Substitutions in a minibinder against Chitinophaga PqqD

The target was coenzyme PQQ synthesis protein D (PqqD) from Chitinophaga.

Target sequence: MSESVQTSLCKETIVRRNERNFLVSRIGEEVVLMDIHNGQYIGLNAVGSAIWEKLEQPVAIHDVVNALMQEYAISMQLCEQETLLFLQKMMQHRMLIVD

Starting binder sequence: GFKKEVSLEEMIEEAKSMSKEELKEFLKFFLDEGKKMIEKIENNEELKKELATKDDNGMYVLTVKGLKMIFNKWRALR

Predicted structure:
């Protein structure tokens, strides 16, 4: 039950997207989800959707960051920071599985 | 009908019964209508919060009220 340092995300953490509680569709560059328990509608913009697509299989966060840097002109530090924030949001919405 | 008394359970059950193509069309309707709602209330932060939550880190969420309004419209057009 603890939200301690052991559940915090770092570059070595292995993560995977959690689709089990969602109806999911891709519309253009955007992924949209509807929570099957409460109907909450969640929309991801293009960058968030790109991250979502990279999480189909278990993957280390640093590999996601490296892949994003090949697609976007962004510094390593900013890319890592933004990716971690997005993944934390995914955890809050139960969209993320942490190994 | 056109009343605001549609339930989220009805919406969820309808969505769960859809094919992948139907679901894409359904969720696209919500995307398009949500964007229209936000555009109309661009300069009204209280009204915006009533229908959609804050767009944060590439993610945005519709409120229960916003969802019910859009679903009611979806059903009226079918």
């Amino acid at each position: 039950m603890s939200e301690s340092v052991q559940t915090s995300l770092c570059k070595e953490t292995i993560v995977r997207r959690n689709e089990r509680n969602f109806l999911v569709s891709r519309i253009g560059e955007e992924v949209v989800l509807m929570d099957i328990h409460n109907g909450q509608y969640i929309g991801l913009n293009a960058v968030g959707s790109a991250i979502w697509e990279k999480l189909e299989q278990p993957v280390a966060i640093h590999d996601v960051v490296n892949a994003l840097m090949q697609e976007y002109a962004i510094s390593m530090q900013l890319c890592e920071q933004e990716t971690l924030l997005f993944l934390q949001k995914m955890m809050q919405h139960r969209m993320l599985i942490v190994d | 009908g056109f009343k605001k008394e549609v339930s989220l359970e009805e919406m969820i059950e309808e969505a769960k019964s859809m094919s992948k193509e139907e679901l894409k069309e359904f969720l696209k309707f919500f995307l398009d209508e949500g964007k229209k709602m936000i555009e109309k209330i661009e300069n009204n932060e209280e009204l915006k919060k009533e229908l959609a939550t804050k767009d944060d880190n590439g993610m945005y969420v519709l409120t229960v009220k916003g969802l019910k309004m859009i679903f009611n419209k979806w059903r009226a057009l079918r």

All structures and effects on binding were computed rather than measured, each outcome reflecting how a prediction model judged the interface.

The first mutant changed binder Leu27 to His, and with this substitution in place, predicted binding fell. Leu27, in the second helix, had rested against target Val32, Met34 and Tyr41. The histidine variant could not be placed reliably on the target, so its contacts were unknown, but a polar ring was probably a poor match for so hydrophobic a patch. The starting design remained the baseline.

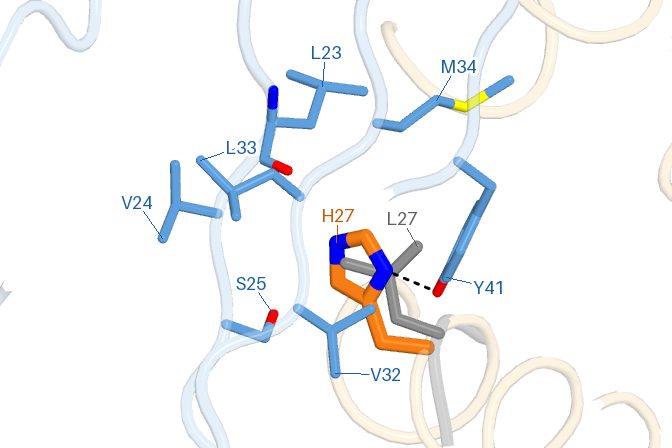
Binder Leu27 to His near target Val32, Met34 and Tyr41, with the old side chain in gray, the new one in orange and target residues in blue. Only one of the repeated predictions is pictured each time, with dashes for its possible hydrogen bonds; the text counts only contacts that most of the models share.

Relative to the baseline, binder Leu31 to Arg seemed to favor complex formation in the model. The leucine, one turn along the same helix, had touched target Ile27 and Val32. Arginine preserved both contacts while adding a salt bridge to target Glu30 and a hydrogen bond to the Ile27 backbone. Its long hydrocarbon stem apparently stood in for leucine while its charged tip reached the neighboring acid. Although binder Met11 lost contact with target Gly39, and binder Leu27 its backbone hydrogen bond to target Tyr41, this mutant became the baseline.

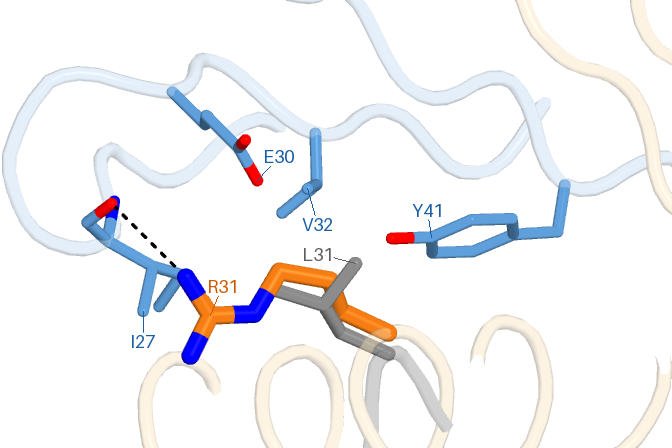
Binder Leu31 to Arg, with target Ile27, Glu30, Val32 and Tyr41.

The predicted interaction between the target and the binder's Leu23 to Phe variant suffered greatly. This second-helix leucine had lain against the target's own Leu23, and with phenylalanine the model found no dependable arrangement of the complex. Both side chains are hydrophobic, so the size or rigidity of the ring was the likelier difficulty. Leucine was retained.

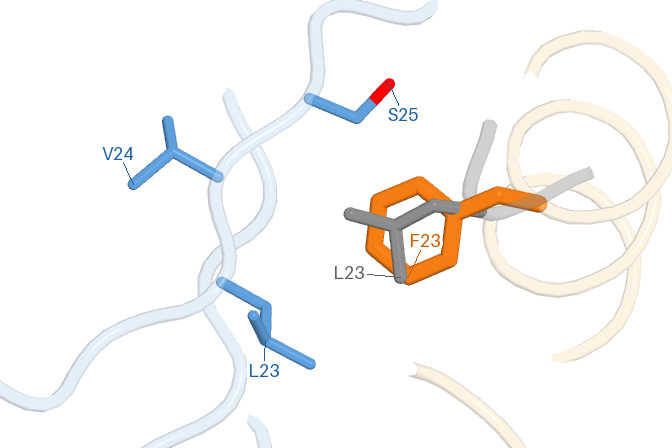
Binder Leu23 to Phe, with target Leu23, Val24 and Ser25.

According to the model, changing binder Phe2 to Ser and Tyr60 to Leu together probably boosted affinity. Position 2, in a loop, made no lasting contact with the target as either residue. Position 60 lay in the second strand, where leucine kept the main-chain hydrogen bond to target Gly43 and the contact with Tyr41, but no longer packed against Gly43.

Elsewhere, binder Met11 and Ile12 gained contacts with target Gly39 and Asn38, respectively, while binder Gly58 lost its hydrogen bond to target Asn45 and binder Met59 drew away from target Met90 and Met95. These mixed changes did not explain the improvement, and neither substitution could be credited alone. Both were carried forward.

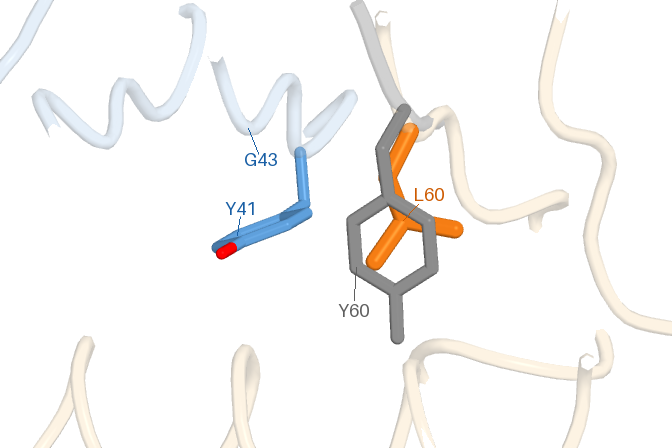
Binder Tyr60 to Leu, with target Tyr41 and Gly43.

There was reason to expect that binder Phe30 to Ala made binding stronger. The phenylalanine, in the second helix, had touched target Met34 and Tyr41, whereas alanine reached only Tyr41. The surrounding contacts shifted too: target Met34 exchanged binder Phe26 for Ala15, binder Leu27 settled against target Tyr41, and binder Lys24 met target Ser25, although the recent contacts with target Gly39 and Asn38 disappeared. Removing a bulky ring may have let the helices sit more comfortably on the target. Ala30 joined the baseline.

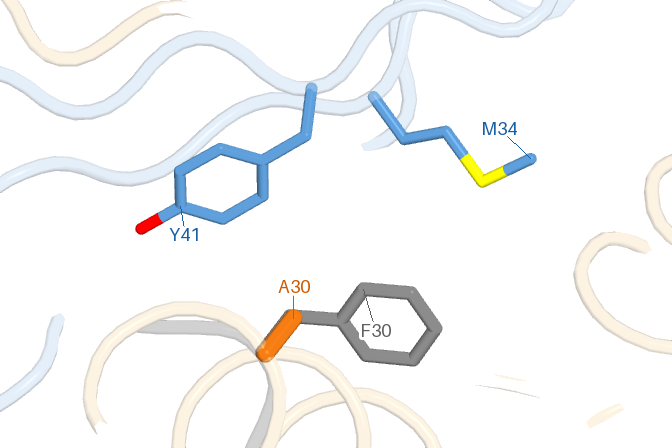
Binder Phe30 to Ala, with target Met34 and Tyr41.

In comparison to the baseline, the binder carrying Val61 to Ala showed essentially no change in predicted affinity. Valine had reached from the second strand to target His93, while alanine only grazed target Gln40 and Tyr41. Binder Gly58 recovered its main-chain hydrogen bond to target Asn45. Either the valine contributed little or the recovered bond offset its loss. The substitution was not adopted.

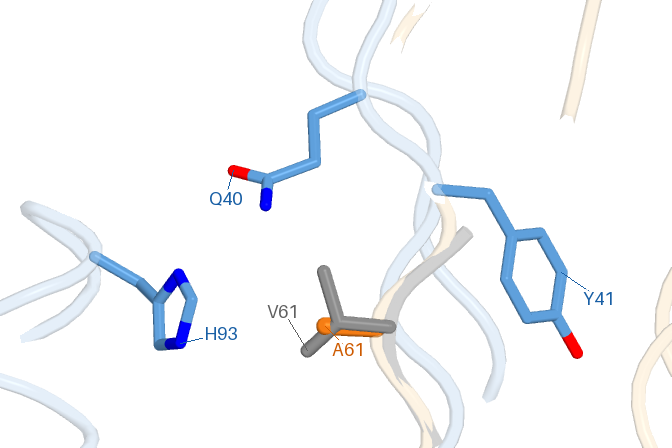
Binder Val61 to Ala, with target Gln40, Tyr41 and His93.

With binder Ile12 to Trp and Arg31 to Leu both in place, predicted binding fell sharply. Tryptophan, in the first helix, kept the contact with target Ile36 and added target Leu23. Leucine at position 31 touched target Ile27, Val32 and Tyr41 and made a backbone hydrogen bond to Tyr41, but could not form the salt bridge to Glu30. The loss agreed with the earlier preference for arginine, though the large tryptophan might also have disturbed the fit, since nearby binder Ala15 parted from target Met34. Neither change was kept.

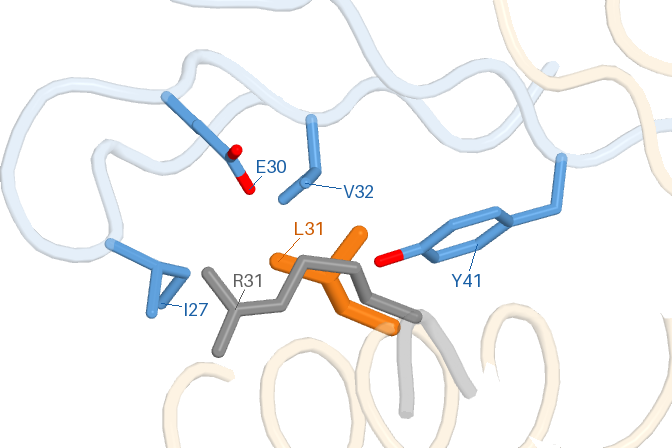
Binder Arg31 to Leu, with target Ile27, Glu30, Val32 and Tyr41.

Relative to the baseline, the binder pair Ile12 to Glu and Leu67 to Val seemed to disfavor the modelled complex strongly. Glutamate still lay against target Ile36, setting a charge beside a hydrocarbon side chain. Valine, in the fourth helix, retained leucine's contacts with target Met34 and Tyr41 and added Gly39 and Gln40. Meanwhile binder Met11 and Ala15 both lost target Met34. Partial burial of the acid, or the shorter reach and poorer helix propensity of valine, could have been responsible. The pair was set aside.

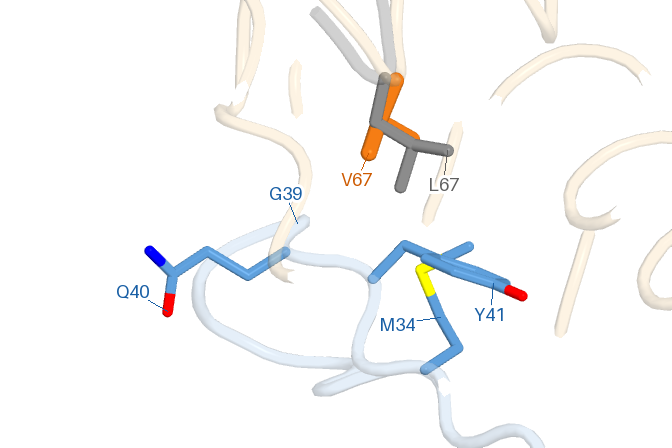
Binder Leu67 to Val, with target Met34, Gly39, Gln40 and Tyr41.

The next mutant combined binder Leu27 to Tyr with Gly58 to Asn, and its computed interaction with the target suffered badly. Tyrosine kept target Val32 and Tyr41, extended to Ser25 and Met34, and hydrogen bonded to the backbone of target Leu23. In the second strand, where glycine had only brushed the target, asparagine formed hydrogen bonds to Asn45 and touched Val47 and Phe86. However, binder Met11, Leu23 and Lys24 each lost a contact. The larger residues may have gained their own contacts by displacing the helices, and the baseline stood.

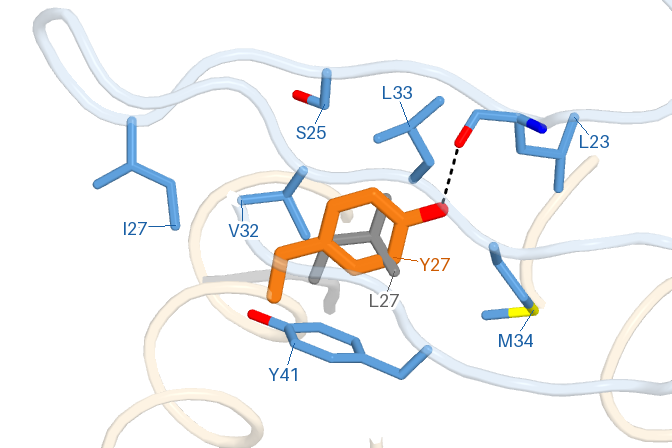
Binder Leu27 to Tyr, with target Leu23, Ser25, Val32, Met34 and Tyr41.

Per the model, binder Gly58 to Met probably did not alter affinity appreciably. Unlike glycine, methionine spread across target Asn45, Val47, Gly48, Ile51, Glu82 and Phe86, and its main chain bonded to Asn45. In exchange, binder Asn57 lost target Phe86 and binder Leu60 lost target Tyr41. There was evidently room for a long side chain here, but filling it brought no net advantage, and glycine stayed.

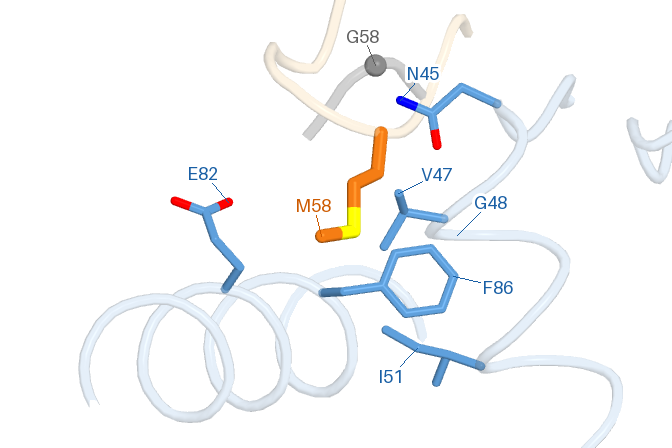
Binder Gly58 to Met, with target Asn45, Val47, Gly48, Ile51, Glu82 and Phe86.

Binder Leu62 to Pro was expected to make binding much weaker. Leu62, in the second strand, had both leaned on target Tyr41 and paired with it through a main-chain hydrogen bond. Proline kept the packing but lost the bond, and the salt bridge between binder Lys35 and target Glu30 also vanished. Because proline has no amide hydrogen and restricts the backbone, it most likely disrupted the pairing of binder and target strands. It was not carried forward.

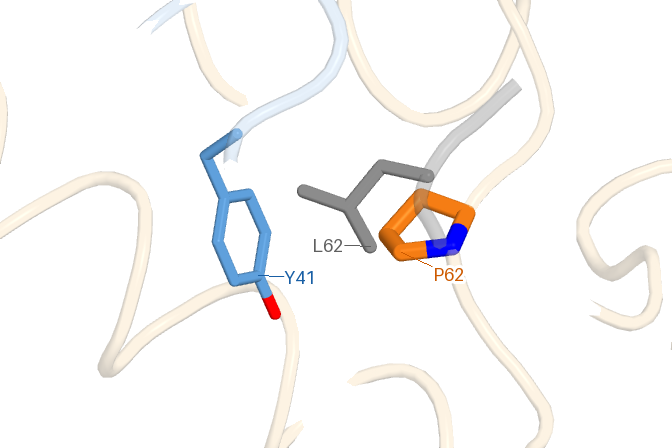
Binder Leu62 to Pro beside target Tyr41, with the old binder laid onto the new pose.

Compared with the baseline, the binder carrying Ile12 to Leu showed about the same predicted affinity. Both isomers rested on target Ile36, and the only contact lost was between binder Lys24 and target Ser25. The site appeared indifferent to the branching of a medium-sized hydrophobic residue. Isoleucine remained.

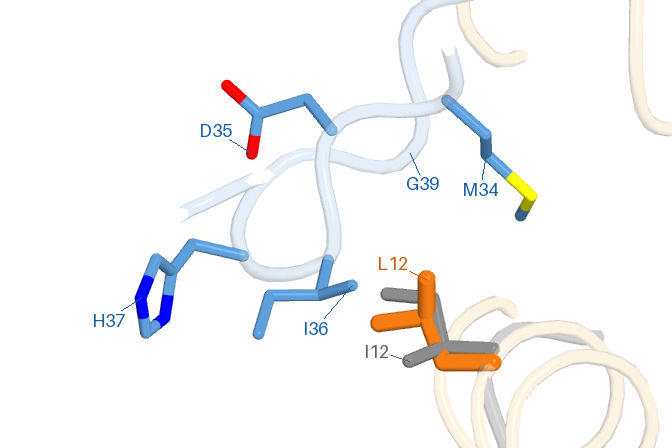
Binder Ile12 to Leu, with target Met34, Asp35, Ile36, His37 and Gly39.

With binder Leu8 to Lys and Val64 to Leu in place, predicted binding rose. Lysine, in the first helix, maintained the contact with target Asn38 and added a hydrogen bond to the backbone of His37, a plausible role for a flexible donor beside a loop. In the fourth helix, leucine touched target Gly39 as valine had. Binder Met11 also regained Gly39, binder Leu67 reached target Gln40, and binder Gly58 again bonded to target Asn45. The pair may have improved the fit around this target loop, though their contributions could not be separated. Both entered the baseline.

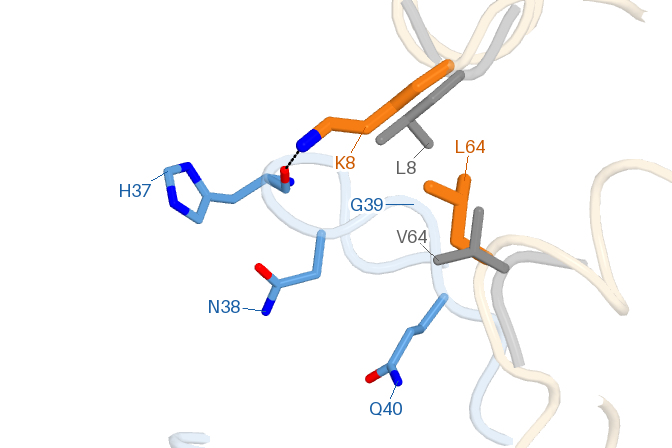
Binder Val64 to Leu and Leu8 to Lys, with target His37, Asn38, Gly39 and Gln40.

Against this baseline, binder Ala30 to Leu with Leu62 to Lys seemed to disfavor complex formation heavily in the prediction. Both original residues had touched target Tyr41, and the mutant yielded no trustworthy structure from which to read new contacts. Renewed bulk at position 30 or a charge at position 62 might have spoiled the packing around that ring. Both were discarded.

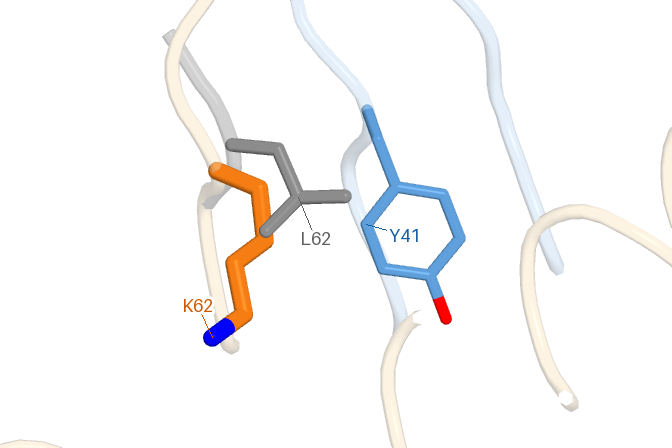
Binder Leu62 to Lys, with target Tyr41.

For the binder bearing Leu60 to Tyr and Leu67 to Met, the modelled interaction was largely unaffected. Tyrosine held the main-chain bond to target Gly43 but gave up the contact with Tyr41, while methionine reproduced leucine's contacts with target Met34, Gln40 and Tyr41. Preserving the strand pairing and hydrophobic cover may have sufficed, although opposing effects could have cancelled. The baseline was unchanged.

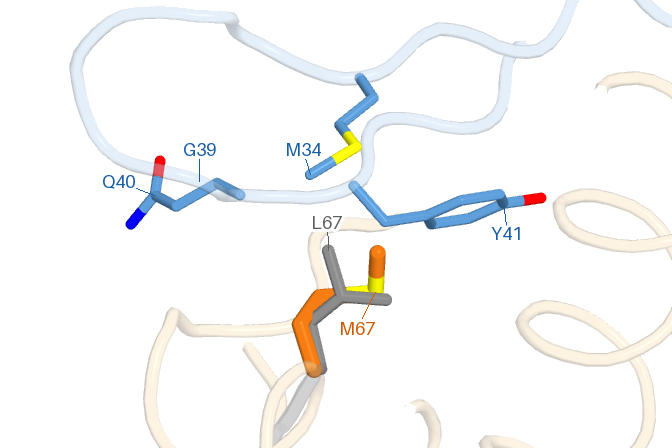
Binder Leu67 to Met, with target Met34, Gly39, Gln40 and Tyr41.

By the model's account, binder Leu23 to His together with Leu27 to Tyr probably lowered affinity by a wide margin. Histidine still met target Leu23, but offered it a more polar surface. Tyrosine again added target Ser25 and Met34 to leucine's contacts, while binder Met11 lost target Met34 and Gly39. Both mutants containing Tyr27 had thus separated binder Met11 from target Met34, which suggested crowding, though tyrosine was never tested alone. Neither substitution was retained.

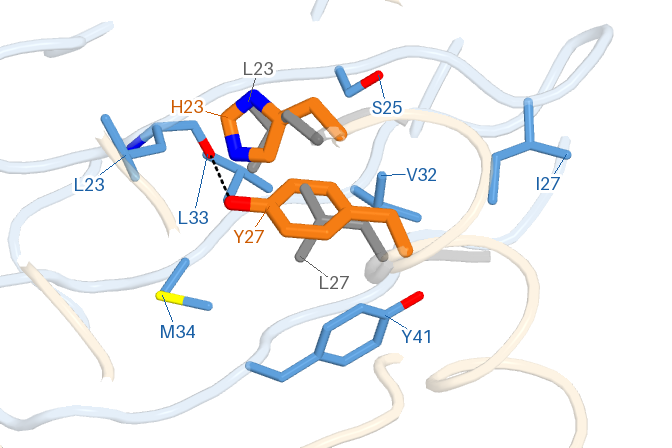
Binder Leu27 to Tyr and Leu23 to His, with target Leu23, Ser25, Val32, Met34 and Tyr41.

The best design of the series carried Phe2 to Ser, Leu8 to Lys, Phe30 to Ala, Leu31 to Arg, Tyr60 to Leu and Val64 to Leu. It ranked far above the starting design, and its interface was predicted with confidence.

Final binder sequence: GSKKEVSKEEMIEEAKSMSKEELKEFLKFARDEGKKMIEKIENNEELKKELATKDDNGMLVLTLKGLKMIFNKWRALR

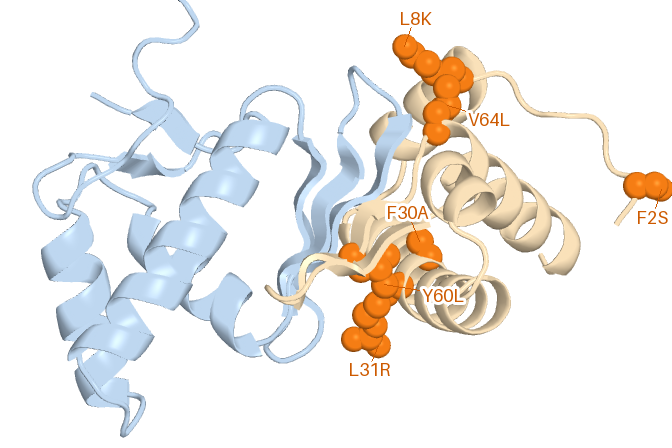
The whole final complex, with the target in pale blue, the binder in pale orange and the side chains that differ from the start as orange spheres.

The predictions favored a binder that paired a strand with the target and covered the hydrophobic surface around target Val32, Met34 and Tyr41. Binder positions 58, 60 and 62 supplied main-chain hydrogen bonds to target Asn45, Gly43 and Tyr41, while binder Met59, never varied, lay among target Ile42, Leu44, Phe86, Lys89 and His93. The preferred packing residues on the binder were nonpolar and modest in size: leucine at 23, 27 and 62, alanine at 30, isoleucine or leucine at 12, and leucine or perhaps methionine at 67. At the margins, the model favored Arg31 opposite target Glu30, and Lys8 together with Leu64 around target His37 to Gly39. Binder positions 58, 60 and 61 tolerated some variation.

The predictions argued against proline at binder position 62, rings at 23, 27 and 30 and, less certainly because they were tested only in pairs, tryptophan at 12, a charge at 12 or 62, leucine at 30, asparagine at 58 and valine at 67. Additional contacts from a larger side chain were no assurance of better predicted binding, especially when its neighbors lost theirs.